Client: A tryptophan sits on a helix in the site I'm interested in. The target is a bacterial protein of the TLP18.3/Psb32/MOLO-1 phosphatase superfamily, possibly a single domain of it, and the binder is a nanobody.

Target: MEWSVRQGAPAELWQALVREAAARVGEPLDEPRESYLVFVLLRHQRDEQLLARTQALEWLHAQALPGSERSDALRDVGDRCLLIAGLYPGLAERRRVSVDYFIELGRGAYLGVAEAGRSGYATLFERLAGSYRELVRTLRAVRREAAFDLLEPASAARH

Starting nanobody: QVQLVESGGGLVQAGGSLRLSCAASGFTVSSYDMGWYRQAPGKEREFVAAIISYDGNTYYADSVKGRFTISRDNAKNTVYLQMNSLKPEDTAVYYCAVRIFGRGGGTPSKLYWGQGTQVTVSS

Modelled complex:
């Protein structure tokens, strides 16, 4: 059974796609990072407006937020930059902004989550930040298998 | 080394104007995203304005929209905040900040702050 990304693919399908893609790019994911990447993909398919915001502005806004609000906002920036760089690199090209711009923004965002987090949460986000480029490569491999070109969102992030 | 020095703060009556300056060294202001933030005593820091480097687009908090203008002067390597129609609730220490990142992809984003300049608006 083949699923469209926008038609509500079940978590098991995403996990299989992510696991196969990670192995194919030579960087198998440990269970926490695999699960987190699946979570990001499930969230994306449920929210068509997820990529509508300017991520650099959201990063700057987050710097003024207190406590867990700051961590949640930075996590969202990290997730969105990962999706843009991995699944929608054409959005960067149309804005004449390099994919590296989003990678460094998203890595910085995840490091900000790690600095604020409890030890287990901090460890996860340090690992996500440290392997951010590998996660992007994994998502690009997922993109090729899932025919993502048919599913590019009309309201993707403006920047 | 990255340095940001704010100036232009002071005491002003309600309805008045001030122009804050943020002189930058160690980086080129046109190359990085920059913002202004403020913090009143006993309150959380809040976002005021930003200028995004690659297109020069500007963004404002709702509380200052229409009254404040962020701009940059690339020749002087300086970012400004023009504050018009000032209100007592604008009283705060104002901070300039910059998001620095490695252009070759090696360094994740980090925020650098100035030391701040006091703005006091009397009724």
């Amino acid at each position: 059974m083949e699923w469209s990304v926008r038609q509500g693919a079940p978590a098991e399908l995403w996990q299989a796609l992510v696991r196969e893609a990670a192995a194919r790019v030579g960087e198998p994911l440990d269970e926490p990072r695999e699960s987190y990447l699946v979570f990001v993909l499930l969230r994306h398919q449920r929210d068509e407006q997820l990529l509508a915001r300017t991520q650099a502005l959201e990063w700057l806004h987050a710097q003024a937020l207190p406590g867990s609000e700051r961590s949640d906002a930075l996590r969202d920036v990290g997730d969105r930059c990962l999706l843009i760089a991995g699944l929608y690199p054409g959005l960067a090209e149309r804005r004449r902004v390099s994919v590296d711009y989003f990678i460094e923004l998203g890595r910085g965002a995840y490091l900000g989550v790690a600095e604020a987090g409890r030890s287990g949460y901090a460890t996860l986000f340090e690992r996500l930040a440290g392997s951010y480029r590998e996660l992007v490569r994994t998502l690009r491999a997922v993109r090729r298998e899932a025919a993502f070109d048919l599913l590019e969102p009309a309201s993707a992030a403006r920047h | 080394q990255v340095q940001l020095v704010e100036s232009g703060g002071g005491l002003v009556q309600a309805g008045g104007s001030l122009r804050l300056s943020c002189a930058a060294s160690g980086f080129t202001v046109s190359s990085y995203d920059m913002g202004w933030y403020r913090q009143a005593p006993g309150k959380e820091r809040e976002f005021v304005a930003a200028i995004i480097s690659y297109d020069g687009n500007t963004y404002y908090a709702d509380s200052v929209k229409g009254r404040f203008t962020i701009s940059r002067d690339n020749a002087k390597n300086t970012v400004y905040l023009q504050m018009n129609s000032l209100k007592p609730e604008d009283t705060a220490v104002y901070y300039c900040a910059v998001r620095i990142f490695g252009r070759g992809g090696g360094t994740p984003s980090k925020l650098y702050w100035g030391q701040g300049t006091q703005v006091t608006v009397s009724s």

Consultant: That is the target's Trp59, numbering each chain sequentially rather than by an antibody scheme. Its mostly helical site also includes Leu57, Leu60, Gln63, Tyr101, Glu104 and Arg107. All structures and binding effects here are computed estimates that only experiments could confirm. Each variant is compared with the parent sequence, meaning the best design so far.

Client: The binder's Ala50, in CDR2, grazes the target's Leu57 and Leu60. Is complex formation favoured or disfavoured by Ala50Ser?

Consultant: Strongly disfavoured in the prediction, with no reliable binding arrangement emerging. A hydroxyl beside two leucines may give up water without finding a hydrogen-bond partner.

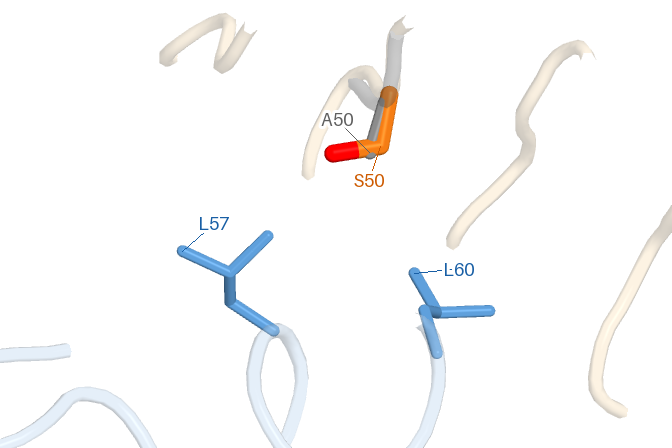
Ala50Ser near the target's Leu57 and Leu60, with the old side chain gray, the new one orange and target residues blue. The close-ups each come from a single predicted structure, whose polar contacts are dashed; the description keeps to bonds found in a majority of the models.

Client: Ile52, also in CDR2, lightly touches the target's Ala56, Leu57, Leu60 and Tyr101. Is the binder improved by Ile52Tyr?

Consultant: It appears not; predicted binding worsens greatly, and the nanobody cannot be placed with confidence. The ring is probably too bulky for the space between those residues.

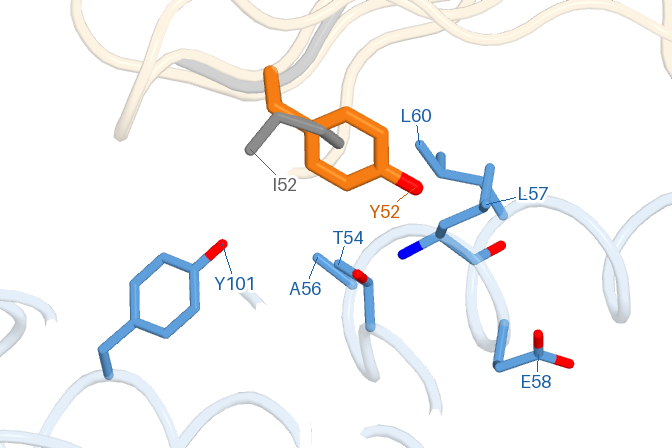
Ile52Tyr overlaid on the parent complex, with the target's Ala56, Leu57, Leu60 and Tyr101.

Client: Pro108 in CDR3 rests against the target's Arg107 and Leu111. With Pro108Phe, would binding suffer?

Consultant: Yes, it is expected to suffer badly, and no dependable complex forms. Phenylalanine stays hydrophobic, but it adds bulk and removes a backbone constraint that may shape the loop.

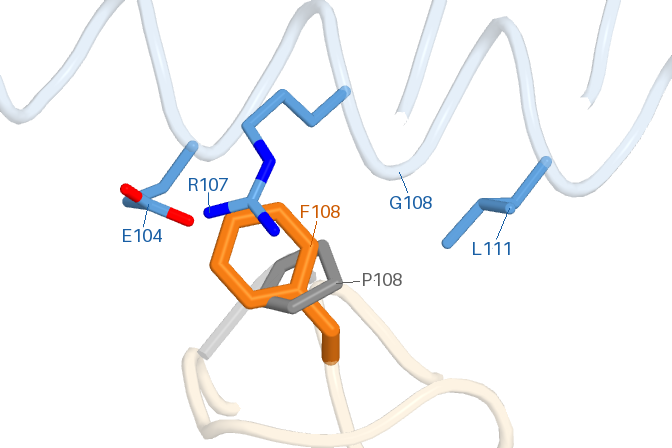
Pro108Phe overlaid on the parent complex, with the target's Glu104, Arg107, Gly108 and Leu111.

Client: The binder's Tyr59, in CDR2, lies against the target's Leu57. What does Tyr59Phe do to the strength of the complex?

Consultant: It weakens the modelled complex greatly. The ring still meets Leu57, and the binder's Ile52 settles against the target's Ala56, so these contacts don't explain the drop. Only the hydroxyl is removed, which suggests that it matters.

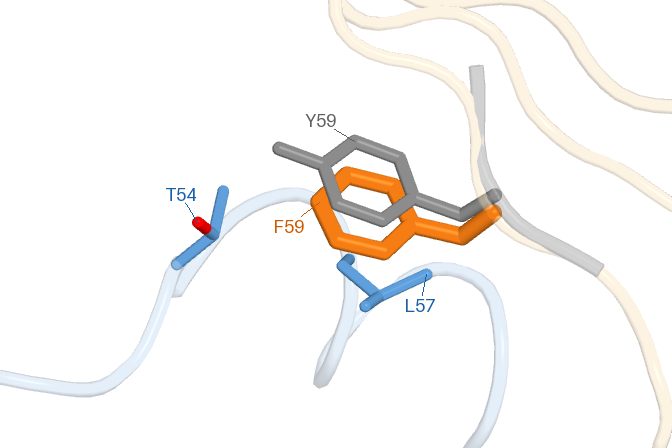
Tyr59Phe beside the target's Thr54 and Leu57.

Client: Gly104 in CDR3 just brushes the target's Asp100 and Arg133. What does Gly104Glu do to binding?

Consultant: It weakens predicted binding. The glutamate forms a salt bridge with Arg133, but the binder's Pro108 leaves the target's Arg107, and the binder's Ser109 loses both the target's Trp59 and its backbone hydrogen bond with the target's Glu104. Replacing flexible glycine may reshape the loop at a cost the charge pair cannot repay.

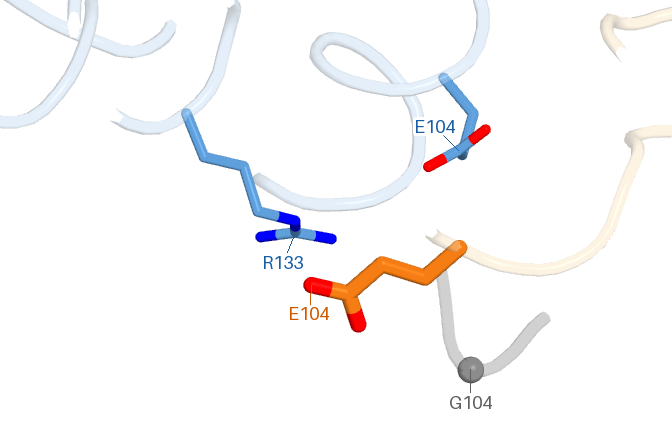
Gly104Glu with the target's Glu104 and Arg133.

Client: Arg99 in CDR3 lies along the target's Trp59 and Leu105 and hydrogen-bonds to its Tyr101. Is complex formation favoured or disfavoured by Arg99Trp?

Consultant: Heavily disfavoured, as computed; the binding arrangement becomes uncertain. A broad, rigid indole probably cannot fit where a flexible arginine threads between target side chains.

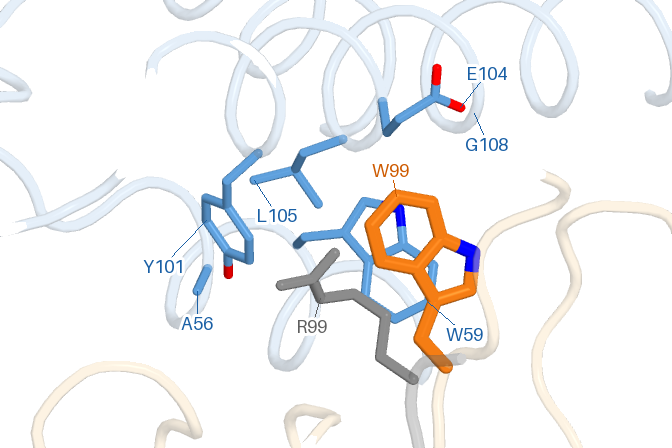
Arg99Trp among the target's Trp59, Tyr101, Glu104 and Leu105.

Client: Asp55 in CDR2 has no lasting contact with the target. Is the binder improved by Asp55Glu?

Consultant: It appears not; predicted binding is far worse, with no trustworthy placement. The contacts offer no explanation. Aspartate often stabilises tight turns, so the longer side chain might disturb CDR2 itself.

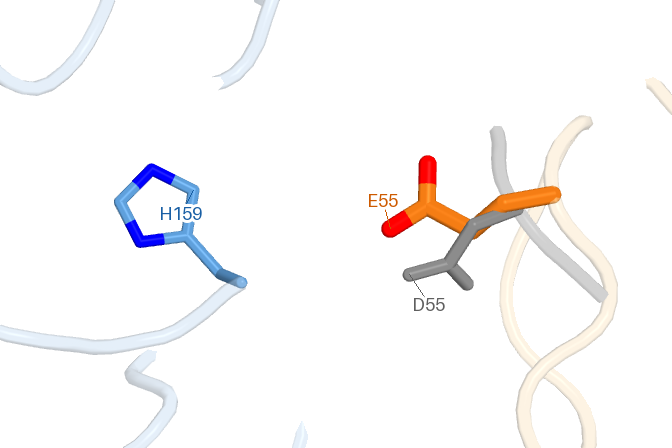
Asp55Glu overlaid on the parent complex, with the target's His159.

Client: Back to the binder's Pro108, against the target's Arg107 and Leu111. If Pro108Asn were made, would binding suffer?

Consultant: Yes, it is predicted to suffer, though less than with phenylalanine. Asparagine keeps no stable hold on the target, and the binder's Ser109 loses its backbone bond to the target's Glu104. Both substitutions suggest that proline's compact, rigid ring suits this spot.

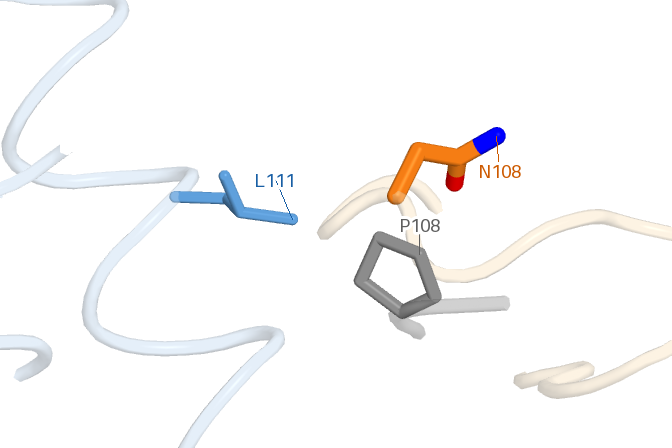
Pro108Asn near the target's Leu111.

Client: Lys110 in CDR3 makes only glancing contact with the target's Trp59. What does Lys110Asn do to the strength of the complex?

Consultant: It weakens it sharply in the prediction. Asparagine has no persistent target contact, the binder's Pro108 trades the target's Arg107 for Glu115, and the binder's Ser109 loses the target's Trp59 and Glu104. Lysine may therefore help by positioning its neighbours.

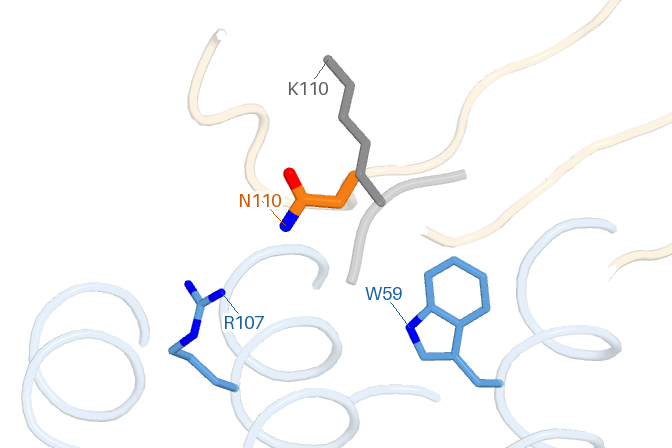
Lys110Asn with the target's Trp59 and Arg107.

Client: The binder's Ala50 only skims the target's Leu57 and Leu60. What does Ala50Leu do to binding?

Consultant: It greatly weakens computed binding, leaving no credible arrangement. Leucine matches its neighbours chemically but probably crowds them. Light contact need not mean spare room.

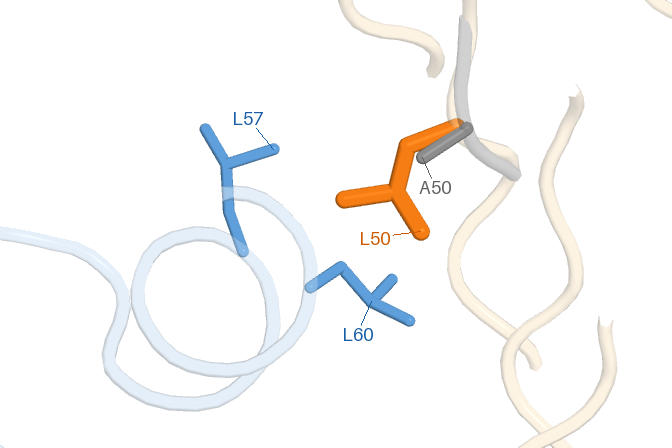
Ala50Leu overlaid on the parent complex, with the target's Leu57 and Leu60.

Client: Returning to the binder's Arg99, which touches the target's Trp59, Tyr101 and Leu105, is complex formation favoured or disfavoured by Arg99Gln?

Consultant: Disfavoured, by prediction. Glutamine keeps only Trp59. The binder's Gly102 gains a backbone hydrogen bond to the target's Arg107, but its Pro108 loses that arginine, and its Ser109 loses the target's Trp59 and Glu104. Glutamine seems to give up arginine's contacts without letting the loop settle well.

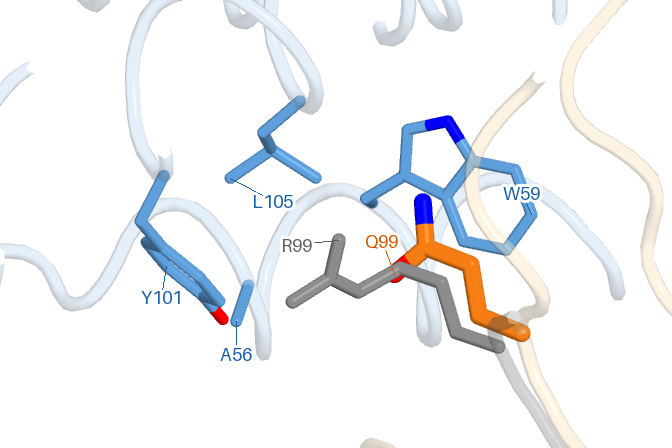
Arg99Gln among the target's Ala56, Trp59, Tyr101 and Leu105.

Client: Tyr54 in CDR2 sits against the target's Val97 and Tyr101. Is the binder improved by Tyr54Ile?

Consultant: It appears not; modelled binding worsens a great deal. Isoleucine reaches both residues, yet more distant contacts go, including the binder's Tyr37 with the target's Gln63 and the binder's Ser109 with the target's Glu104. The larger aromatic side chain may help seat the whole nanobody.

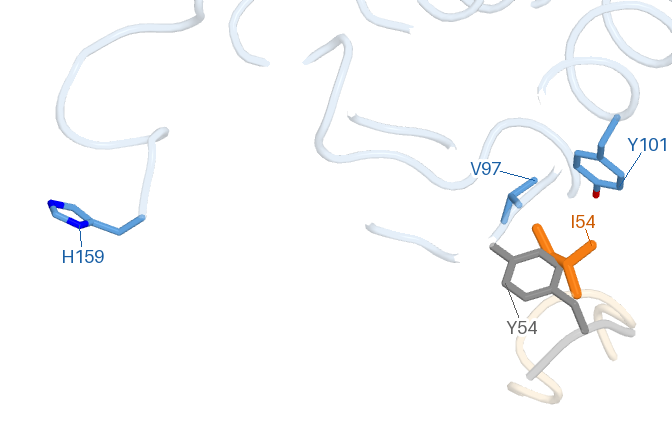
Tyr54Ile with the target's Val97, Tyr101 and His159.

Client: Gly105 in CDR3 hydrogen-bonds through its backbone to the target's Arg107. With Gly105Lys, would binding suffer?

Consultant: Yes, the prediction is that it would. Lysine touches the target's Gly130 instead, while the binder's Pro108 loses Arg107 and its Ser109 loses the bond to the target's Glu104. A positive charge near arginine, or reduced backbone freedom, could be displacing the loop.

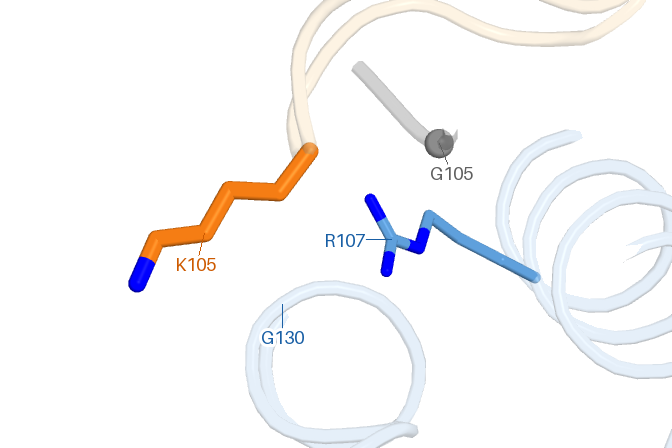
Gly105Lys with the target's Arg107 and Gly130.

Client: Met34 in CDR1 hardly reaches the target's Leu60. What does Met34Val do to the strength of the complex?

Consultant: Nothing notable is predicted, and the parent sequence stays. Valine makes no sustained target contact. This position usually faces the nanobody's core, where another hydrophobic residue may serve about as well.

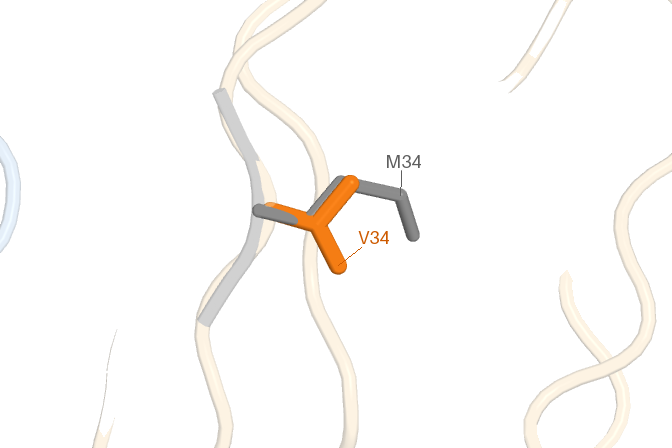
Met34Val, with no target residue close enough to be drawn.

Client: The binder's Leu111, in CDR3, leans on the target's Trp59 and Gln63. What does Leu111Ile do to binding?

Consultant: It strengthens predicted binding, so this variant becomes the parent sequence. Isoleucine keeps both contacts, and the binder's framework Trp113 now meets Gln63 too. Branching closer to the backbone may steady this stretch while preserving a hydrophobic surface for the target's tryptophan.

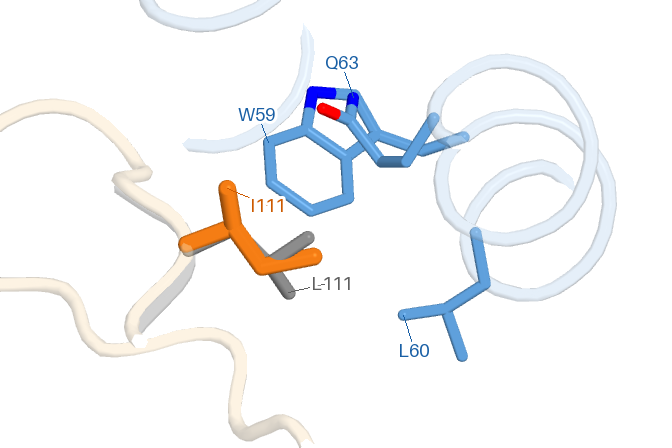
Leu111Ile beside the target's Trp59, Leu60 and Gln63.

Client: In this parent sequence, the binder's Arg99 presses on the target's Trp59, Tyr101 and Leu105, still hydrogen-bonding to the tyrosine. Is complex formation favoured or disfavoured by Arg99Asn?

Consultant: Favoured in the prediction, and the edit joins Leu111Ile in the parent sequence. Asparagine keeps only Trp59, but the binder's Ser109 now reaches the target's Leu105, and its Gly106 gains a backbone hydrogen bond to the target's Glu104. A short side chain may let the loop close in where glutamine and tryptophan do not. Those edits were made without Ile111, though, so length may not be the whole explanation.

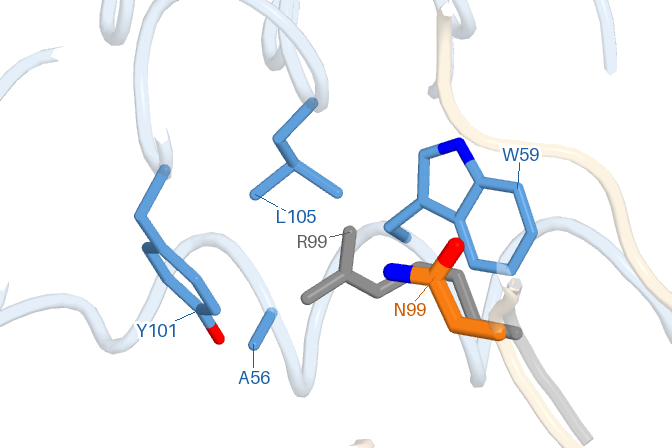
Arg99Asn among the target's Ala56, Trp59, Tyr101 and Leu105.

Client: The binder's Ala50 still grazes the target's Leu57 and Leu60. Is the binder improved by Ala50Gly?

Consultant: It appears not; computed binding worsens. Glycine only brushes Leu60, the binder's Gly106 and Ser109 lose their bonds to the target's Glu104, and Ser109 leaves the target's Trp59. Taken with serine and leucine, this suggests a space suited to a methyl group.

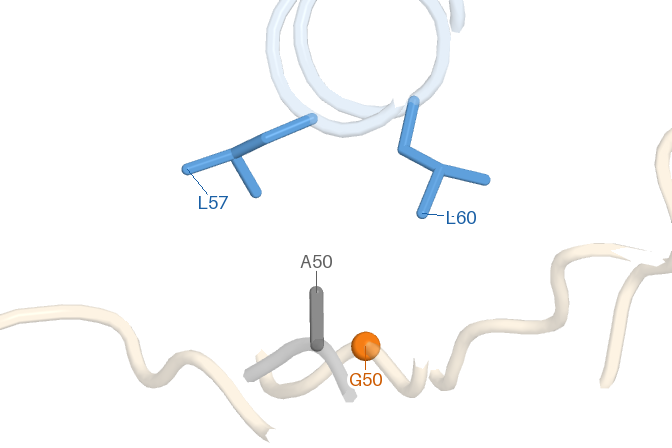
Ala50Gly near the target's Leu57 and Leu60.

Client: Ser109 in CDR3 nestles against the target's Trp59 and Leu105, with a backbone-to-backbone hydrogen bond to its Glu104. If Ser109His were made, would binding suffer?

Consultant: Yes, severely, according to the prediction. Histidine touches Glu104 and Leu105 and hydrogen-bonds to the leucine's backbone, but Trp59 and the original backbone bond are lost. The binder's Gly106 also lets go of the target's Glu104, and its Pro108 of the target's Arg107. The ring probably props the loop away from the helix.

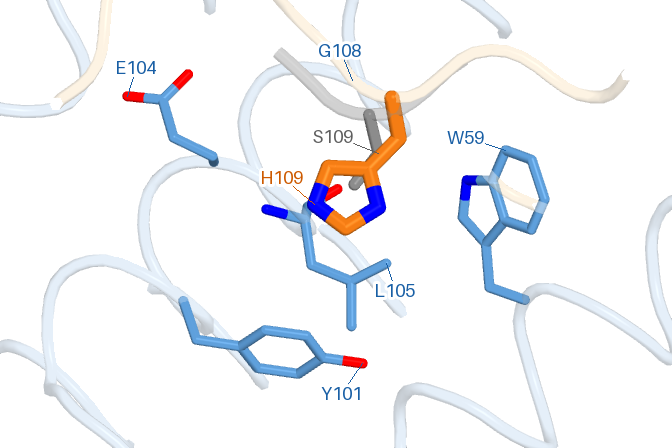
Ser109His among the target's Trp59, Tyr101, Glu104, Leu105 and Gly108.

Client: Which design comes out best overall?

Consultant: The one carrying Arg99Asn+Leu111Ile. It is predicted to bind far better than the starting nanobody, with a confidently modelled interface.

Final sequence: QVQLVESGGGLVQAGGSLRLSCAASGFTVSSYDMGWYRQAPGKEREFVAAIISYDGNTYYADSVKGRFTISRDNAKNTVYLQMNSLKPEDTAVYYCAVNIFGRGGGTPSKIYWGQGTQVTVSS

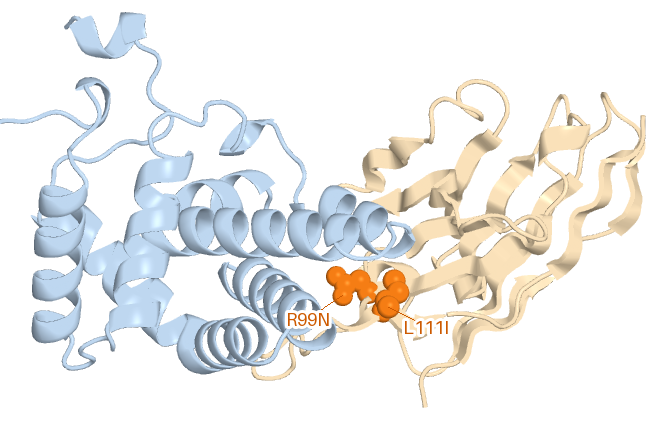
The whole final complex, with the target pale blue, the binder pale orange and the side chains changed by Arg99Asn+Leu111Ile as orange spheres.

Client: What does this target want from a binder?

Consultant: The predictions favour a close-fitting CDR3. Around the target's Trp59, that means a short asparagine at binder position 99, a small serine at 109 and a branched, hydrophobic isoleucine at 111. The binder's Gly106 and Ser109 hold the target's Glu104 through their backbones, while Pro108 covers the target's Arg107 and Leu111. Glycines at binder positions 104 and 105 and lysine at 110 appear to support that loop shape.

In CDR2, they favour alanine at 50, isoleucine at 52, aspartate at 55 and tyrosines at 54 and 59. In the final model, both tyrosines combine packing with a hydrogen bond, Tyr54 to the target's Arg95 and Tyr59 to its Thr54. The binder's Asp33 and Phe101 engage the target's Tyr101, and its framework Tyr37, Phe47 and Trp113 cover the helix from the target's Leu57 to Ala64, although no variant tests these.

The predictions weigh against extra bulk at binder positions 50, 52, 108 and 109, tryptophan at 99, a hydroxyl at 50, and losing either CDR2 tyrosine. They also discourage gaining a contact, even a salt bridge, at the expense of CDR3's hold on the target's Trp59, Glu104 and Arg107.